Q: What is the starting design, and how does it sit on its target?

A: It is a 92-residue helical minibinder against an HNH endonuclease signature motif containing protein from Peptostreptococcus porci.

Target: MDNKTLQKLINWTREGKTYRCYQLNQWRGKNGIRNQALARDRYECQDCAKLGKYSKAVEVHHIKELKTHPHLFLNLDNVVCLCKECHNKRHDRDQRGGSKKIKKFENIERW

Starting binder: FIRAEAAEARRVLLEESALFDDSFTPADFDRFAHRVLGGFDDRVEAELARKARRGEASPADEREFERMLEELLDLADELHERFLELLRRARQ

Co-folded model of the target and the binder:
């Protein structure tokens, strides 16, 4: 990742505009990290696979989040493909703080 | 089809952003915008893939997709700023 891209991620995250970060071609494009992660993980949830179960991956989850590790946003080793249930489990575990509550505008980190 | 999907995403951005009041956070808005834009991407990319399999891929479609996406991103930025202003006024 070049410094120009890193600065965009930092600025947009600071501005509360992470929706722009996930629209980068380096992330969402045909050859972007999202598609590379899905191919690497064969479109299978990796947490289910550890339990010997199959579930289709529907999310590409960042292990280290964008806010704290913007330099890892486009690092293939920093993403894991998950099904919706496993993604929610990791999201709740990583998002310490609120009691569980599903808001009307809940979004899952874009894959 | 791209314009139709963009019109729907624009409608959702405008109509649902109006439901935001001071009980929501800036992070709530960011997640909302992320969901709407992601839905637009998914639906357009699926249709572009179907056209490509039929041998109907077009560079004009790709250019229109990029144009519509940038317009939606600009709208999301505008609504984001309006929501932040609403929060500032509510805290005075």
């Amino acid at each position: 990742m070049d410094n120009k891209t890193l600065q965009k991620l930092i600025n947009w995250t600071r501005e509360g505009k992470t929706y722009r970060c996930y629209q980068l071609n380096q992330w969402r494009g045909k050859n972007g990290i999202r598609n590379q992660a899905l191919a690497r993980d064969r479109y299978e949830c990796q947490d289910c696979a550890k339990l010997g179960k199959y579930s289709k991956a529907v999310e590409v989850h960042h292990i280290k989040e964008l806010k704290t590790h913007p330099h890892l946003f486009l690092n293939l080793d920093n993403v894991v493909c998950l099904c919706k249930e496993c993604h929610n489990k990791r999201h709740d575990r990583d998002q310490r703080g609120g009691s569980k509550k599903i808001k009307k505008f809940e979004n899952i980190e874009r894959w | 089809f791209i314009r139709a999907e963009a019109a729907e995403a624009r409608r959702v951005l405008l109509e649902e952003s109006a439901l935001f009041d001071d009980s929501f956070t800036p992070a709530d808005f960011d997640r909302f915008a992320h969901r709407v834009l992601g839905g637009f991407d998914d639906r357009v990319e699926a249709e572009l893939a179907r056209k490509a399999r039929r041998g109907e891929a077009s560079p004009a479609d790709e250019r229109e997709f990029e144009r519509m996406l940038e317009e939606l991103l600009d709208l999301a930025d505008e609504l984001h700023e309006r929501f932040l202003e609403l929060l500032r006024r509510a805290r005075q």

The binder's second and third helices cover the target from Glu15 to Arg28, while binder Phe20, Phe24 and Phe32 gather around target Phe105. All structures and binding outcomes here are computed predictions, not measurements. Each variant is compared with the template, the best design so far.

Q: Is L19I predicted to gain or lose affinity?

A: Neither; predicted affinity is about unchanged. Leu19, in the first helix, has no steady target contact, and isoleucine only grazes target Lys104.

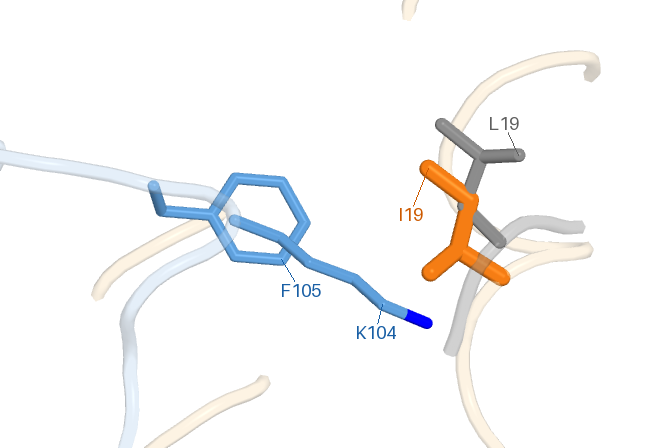
L19I near target Lys104 and Phe105, with the old side chain gray, the new one orange and target residues blue. Only one of the repeated predictions is pictured each time, with dashes for its possible hydrogen bonds; some don't hold up in repeat predictions, and the text doesn't count them.

Q: Is E81Q worth synthesizing for tighter binding?

A: Probably not; predicted binding is similar, although the pose shifts. Glu81, in the third helix, only brushes target Lys17, so losing that contact and the charge seems to cost little.

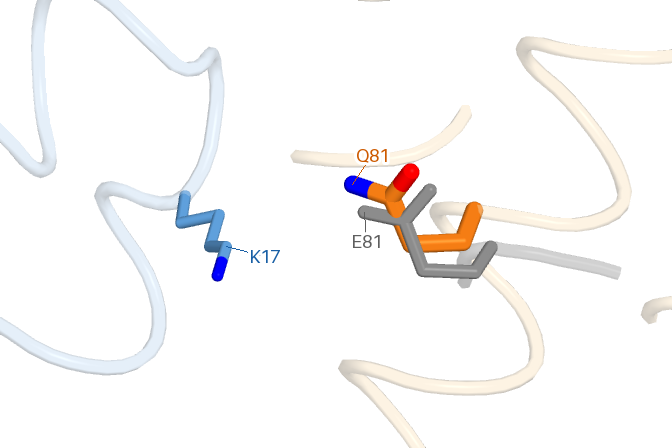
E81Q beside target Lys17.

Q: How does G38E/E45Q compare with the template?

A: It is predicted to outperform it, and becomes the template. In the second helix, Glu38 grazes target Gln23 as glycine did, while Gln45 gives up a salt bridge to target Arg28. The pose shifts, and binder Leu37 now packs against Gln23. That reseating, or a steadier helix without glycine, may help, but neither mutation can be credited alone.

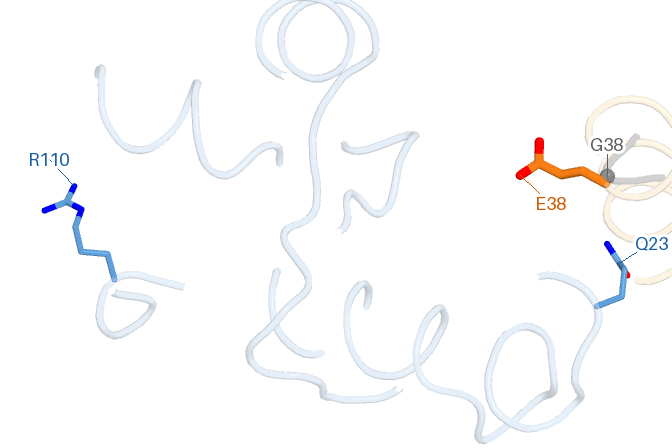
G38E with target Gln23 and Arg110.

Q: Is D30L/H34Y predicted to bind less well than the template?

A: Yes, far less well, with no reliable pose. In the template's second helix, Asp30 hydrogen-bonds to the target's Thr18 side chain and the backbone of Thr18 and Tyr19, while His34 rests on target Tyr19 and Tyr22. Leucine cannot make those bonds, and the larger tyrosine may add crowding.

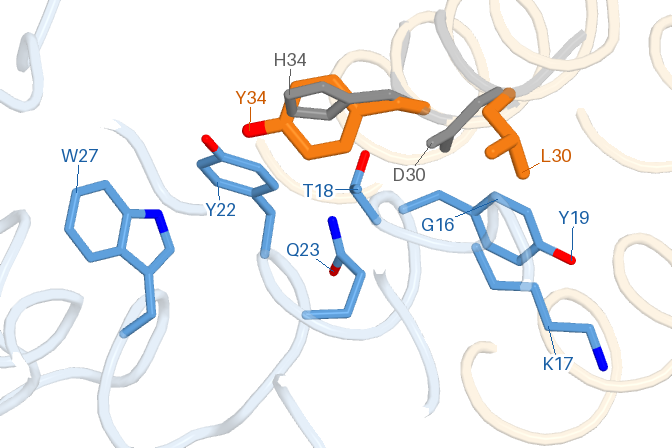
D30L/H34Y overlaid on the earlier pose, with target Gly16 to Tyr19, Tyr22, Gln23 and Trp27.

Q: Does D30L/A33F gain or lose in the predictions?

A: It loses a great deal of predicted affinity. Leu30 merely packs on target Tyr19, as does Phe33 in place of alanine. Binder His34 picks up hydrogen bonds to target Thr18 and Tyr19, but the third helix loses bonds to Tyr19 and Glu15. Both D30L variants suggest that the aspartate is an anchor, though each has a second mutation.

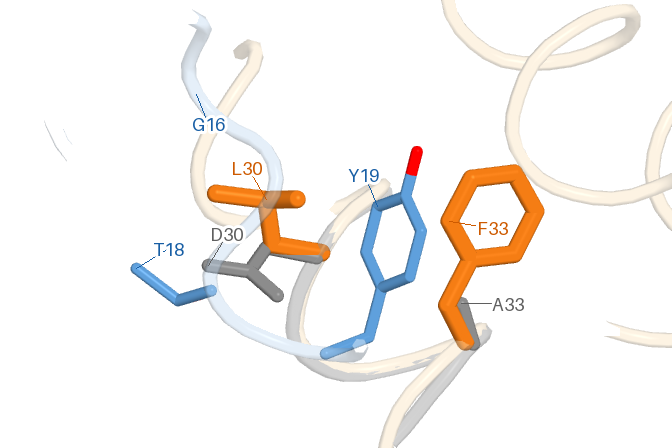
D30L/A33F with target Gly16, Thr18 and Tyr19, the old binder overlaid on the new pose.

Q: Would D41S be worth making?

A: Likely yes; predicted binding improves, and it becomes the template. Asp41, in the second helix, forms a salt bridge with target Arg28, whereas serine hydrogen-bonds to target Gln23. The binder's Leu37 backbone also bonds to Gln23, and binder Gln45 to Arg28. A small neutral hydroxyl seems to let this polar network settle.

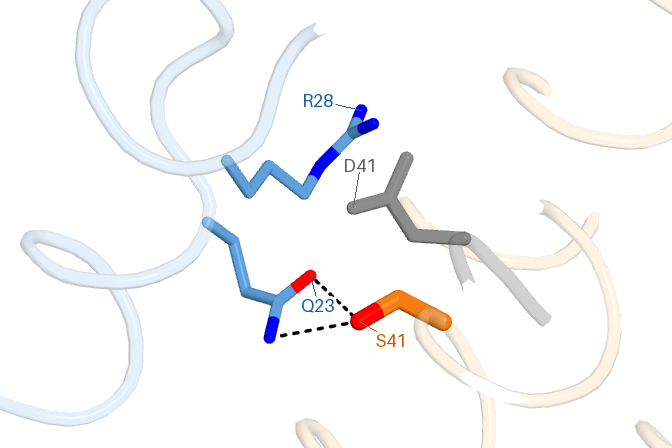
D41S with target Gln23 and Arg28.

Q: How does L84V measure up?

A: It closely matches the template in predicted affinity. Neither side chain at this third-helix position touches the target steadily, and contacts gained elsewhere bring no clear benefit.

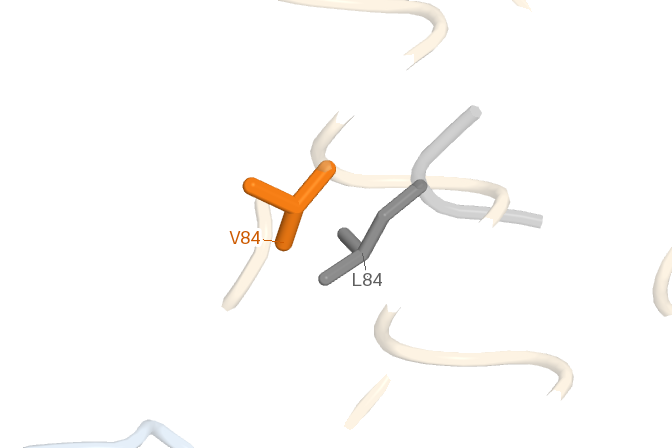
L84V, with no target residue close enough to draw.

Q: Is R35Y expected to bind less well?

A: No, about as well. In the second helix, Arg35 lies near the like charge of target Lys84; tyrosine instead packs against target Ile108 and Trp111. The bond from binder Leu37 to target Gln23 disappears, perhaps offsetting this.

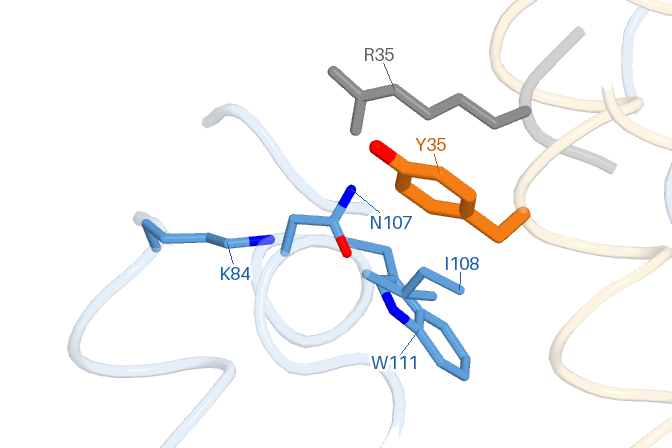
R35Y among target Lys84, Asn107, Ile108 and Trp111.

Q: Does R31V/H80Y raise or lower predicted affinity?

A: Neither, to any clear degree. Arg31, in the second helix, skims target His91 and Gln95, while valine packs on target Ile102. In the third helix, Tyr80 keeps histidine's bond to the target's Glu15 backbone and extends its packing from Lys17 to Glu15 and Gly16. The added packing brings no evident advantage.

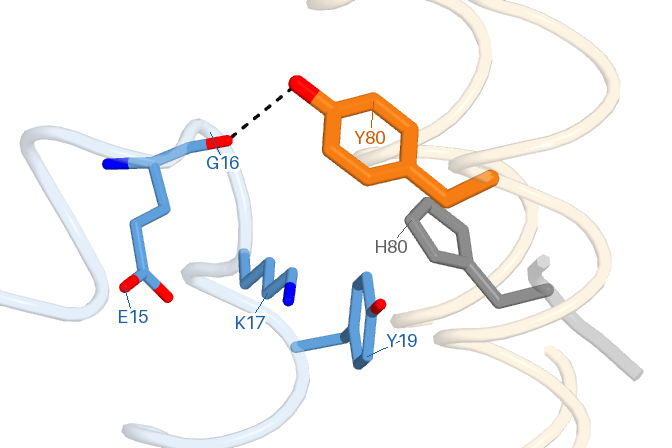
H80Y with target Glu15, Gly16, Lys17 and Tyr19.

Q: Is S41Y/D77K worth synthesizing?

A: No; it is predicted to bind far worse and has no dependable pose. Asp77, in the third helix, lies against target Lys17, hydrogen-bonds to Tyr19 and pairs with Arg20. Lysine would put a positive charge between two others, while tyrosine may be too large for Ser41's place beside target Gln23. Either could be responsible.

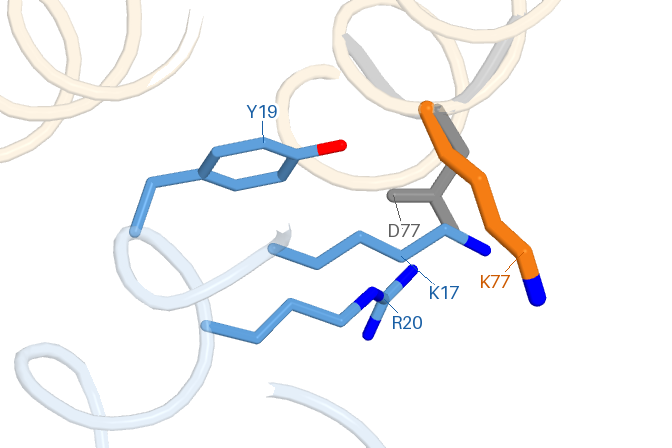
D77K overlaid on the earlier pose, with target Lys17, Tyr19 and Arg20.

Q: Where does D42A stand against the template?

A: About level in predicted affinity. Alanine removes a salt bridge from the second helix to target Arg34, while binder Glu38 gains a hydrogen bond to target Gln23. The bridge appears dispensable.

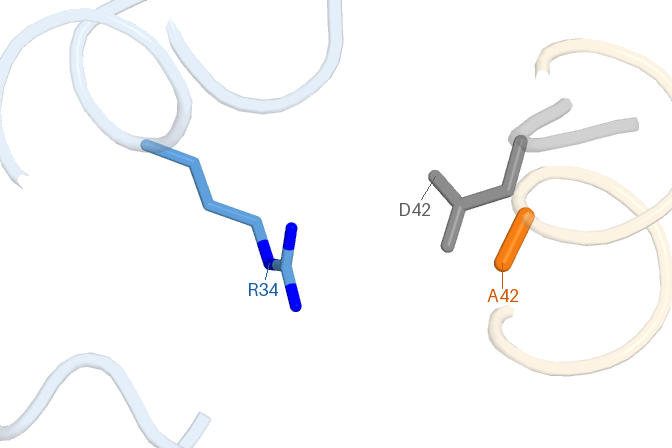
D42A beside target Arg34.

Q: Does L69I/E70D weaken predicted binding?

A: No, it holds about steady. In the third helix, Ile69 only brushes target Gln23, where leucine packed, and the shorter Asp70 loses glutamate's salt bridge to target Arg20. A new bridge from binder Arg35 to target Glu109 may compensate.

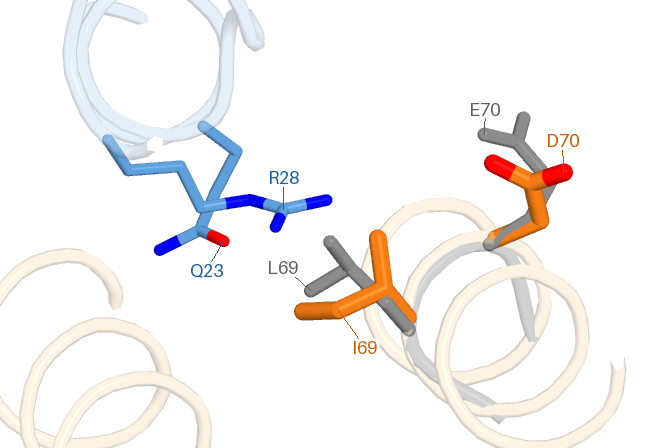
L69I/E70D with target Gln23 and Arg28, the old binder overlaid on the new pose.

Q: Is L69F/L73F predicted to gain or lose affinity?

A: It is predicted to lose heavily. Phe73 keeps leucine's contacts with target Tyr19, Arg20 and Gln23, while Phe69 moves from Gln23 to Arg28. Binder Leu37, Ser41 and Gln45 lose their hydrogen bonds to Gln23 and Arg28, suggesting that the added bulk disrupts that network.

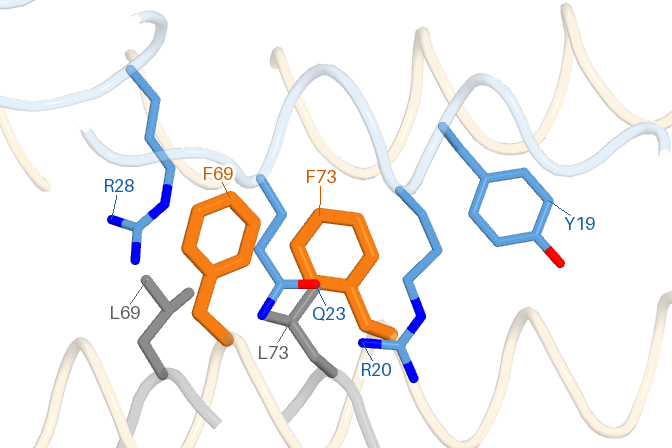
L69F/L73F with target Tyr19, Arg20, Gln23 and Arg28.

Q: Is R35K worth making for tighter binding?

A: Probably not; predicted binding looks unchanged. Lysine keeps the charge but lies against target Glu109 rather than near Lys84. With tyrosine also tolerated, this position seems permissive.

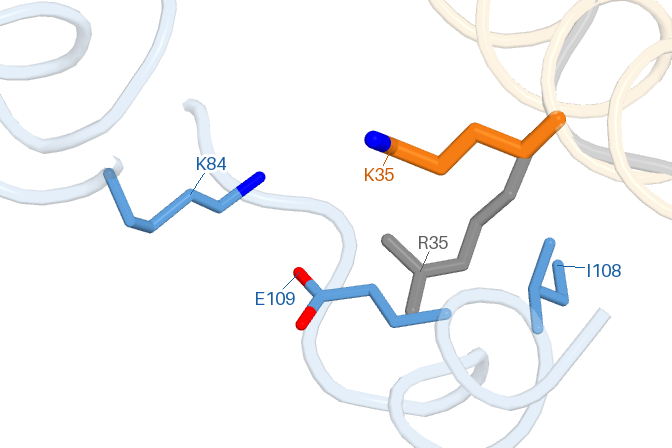
R35K with target Lys84, Ile108 and Glu109, the old binder overlaid on the new pose.

Q: How does E66D/D77P compare?

A: It falls far short of the template in predicted affinity. In the third helix, Asp66 loses glutamate's salt bridge to target Arg28. Pro77 packs on target Tyr19 but loses the hydrogen bonds to it and the bridge to Arg20, and proline may distort the helix. Asp77 again looks important, though it is never changed alone.

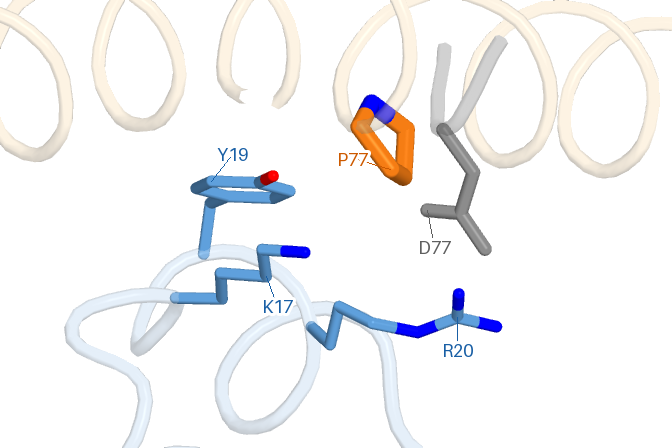
D77P with target Lys17, Tyr19 and Arg20.

Q: Is F1M/F24H predicted to bind less well?

A: No, better, and it becomes the template. Position 1 makes no steady target contact either way. In the loop before the second helix, Phe24 by now only grazes target Phe105, whereas histidine packs against it. That ring contact may explain the gain, but the mutations are not separated.

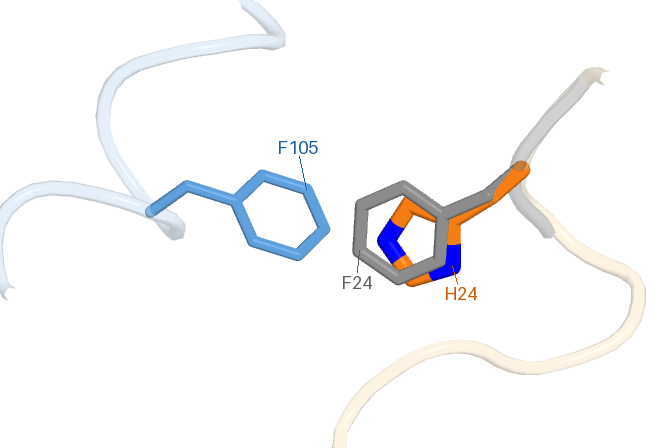
F24H beside target Phe105, the old binder overlaid on the new pose.

Q: Does L37I gain or lose predicted affinity?

A: Neither; it stays about the same. Leu37 packs on target Tyr19 and Gln23, and isoleucine keeps only Gln23. Other binder residues around Tyr19 may cushion the loss.

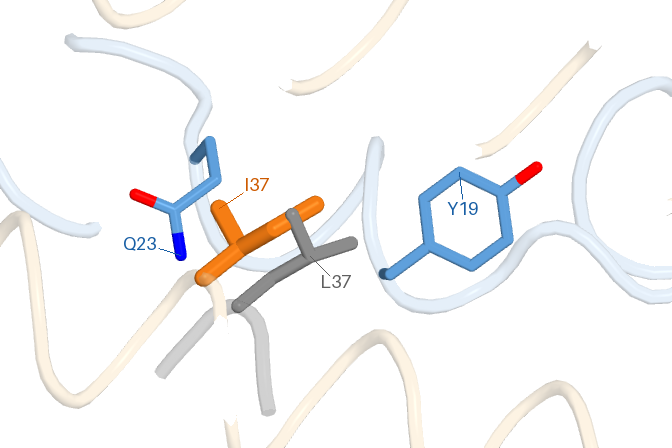
L37I with target Tyr19 and Gln23.

Q: Which design is best overall?

A: The one carrying F1M/F24H/G38E/D41S/E45Q. It is predicted to bind far better than the starting design, with a confidently modelled interface.

Final binder: MIRAEAAEARRVLLEESALFDDSHTPADFDRFAHRVLEGFSDRVQAELARKARRGEASPADEREFERMLEELLDLADELHERFLELLRRARQ

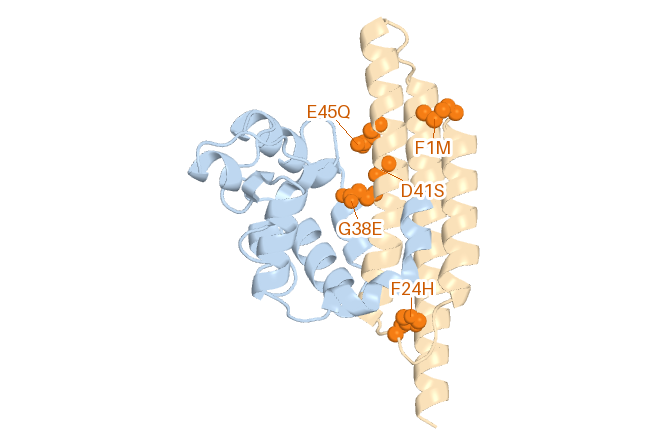
The final complex, with the target pale blue, the binder pale orange and side chains that differ from the start as orange spheres.

Q: What does this target want from a binder?

A: The predictions favor a close fit around target Lys17 to Gln23. Binder Asp30 supplies a short hydrogen-bond acceptor for Thr18 and the neighboring backbone, while Asp77 bonds to Tyr19 and, with Asp74, offers negative charge to Arg20. Compact nonpolar side chains at binder positions 33, 37, 69 and 73 cover target Tyr19 and Gln23. Neutral polar Ser41 and Gln45 suit target Gln23 and Arg28, and the rings of binder Phe20 and His24 meet target Phe105.

Binder positions 19, 35, 42, 81 and 84 tolerate the mutations tried, and extra packing or salt bridges at the rim need not help. Although the large predicted losses all come from paired mutations, they argue against replacing Asp30 or Asp77, or crowding positions 33, 34, 41, 69 and 73 with large aromatic side chains.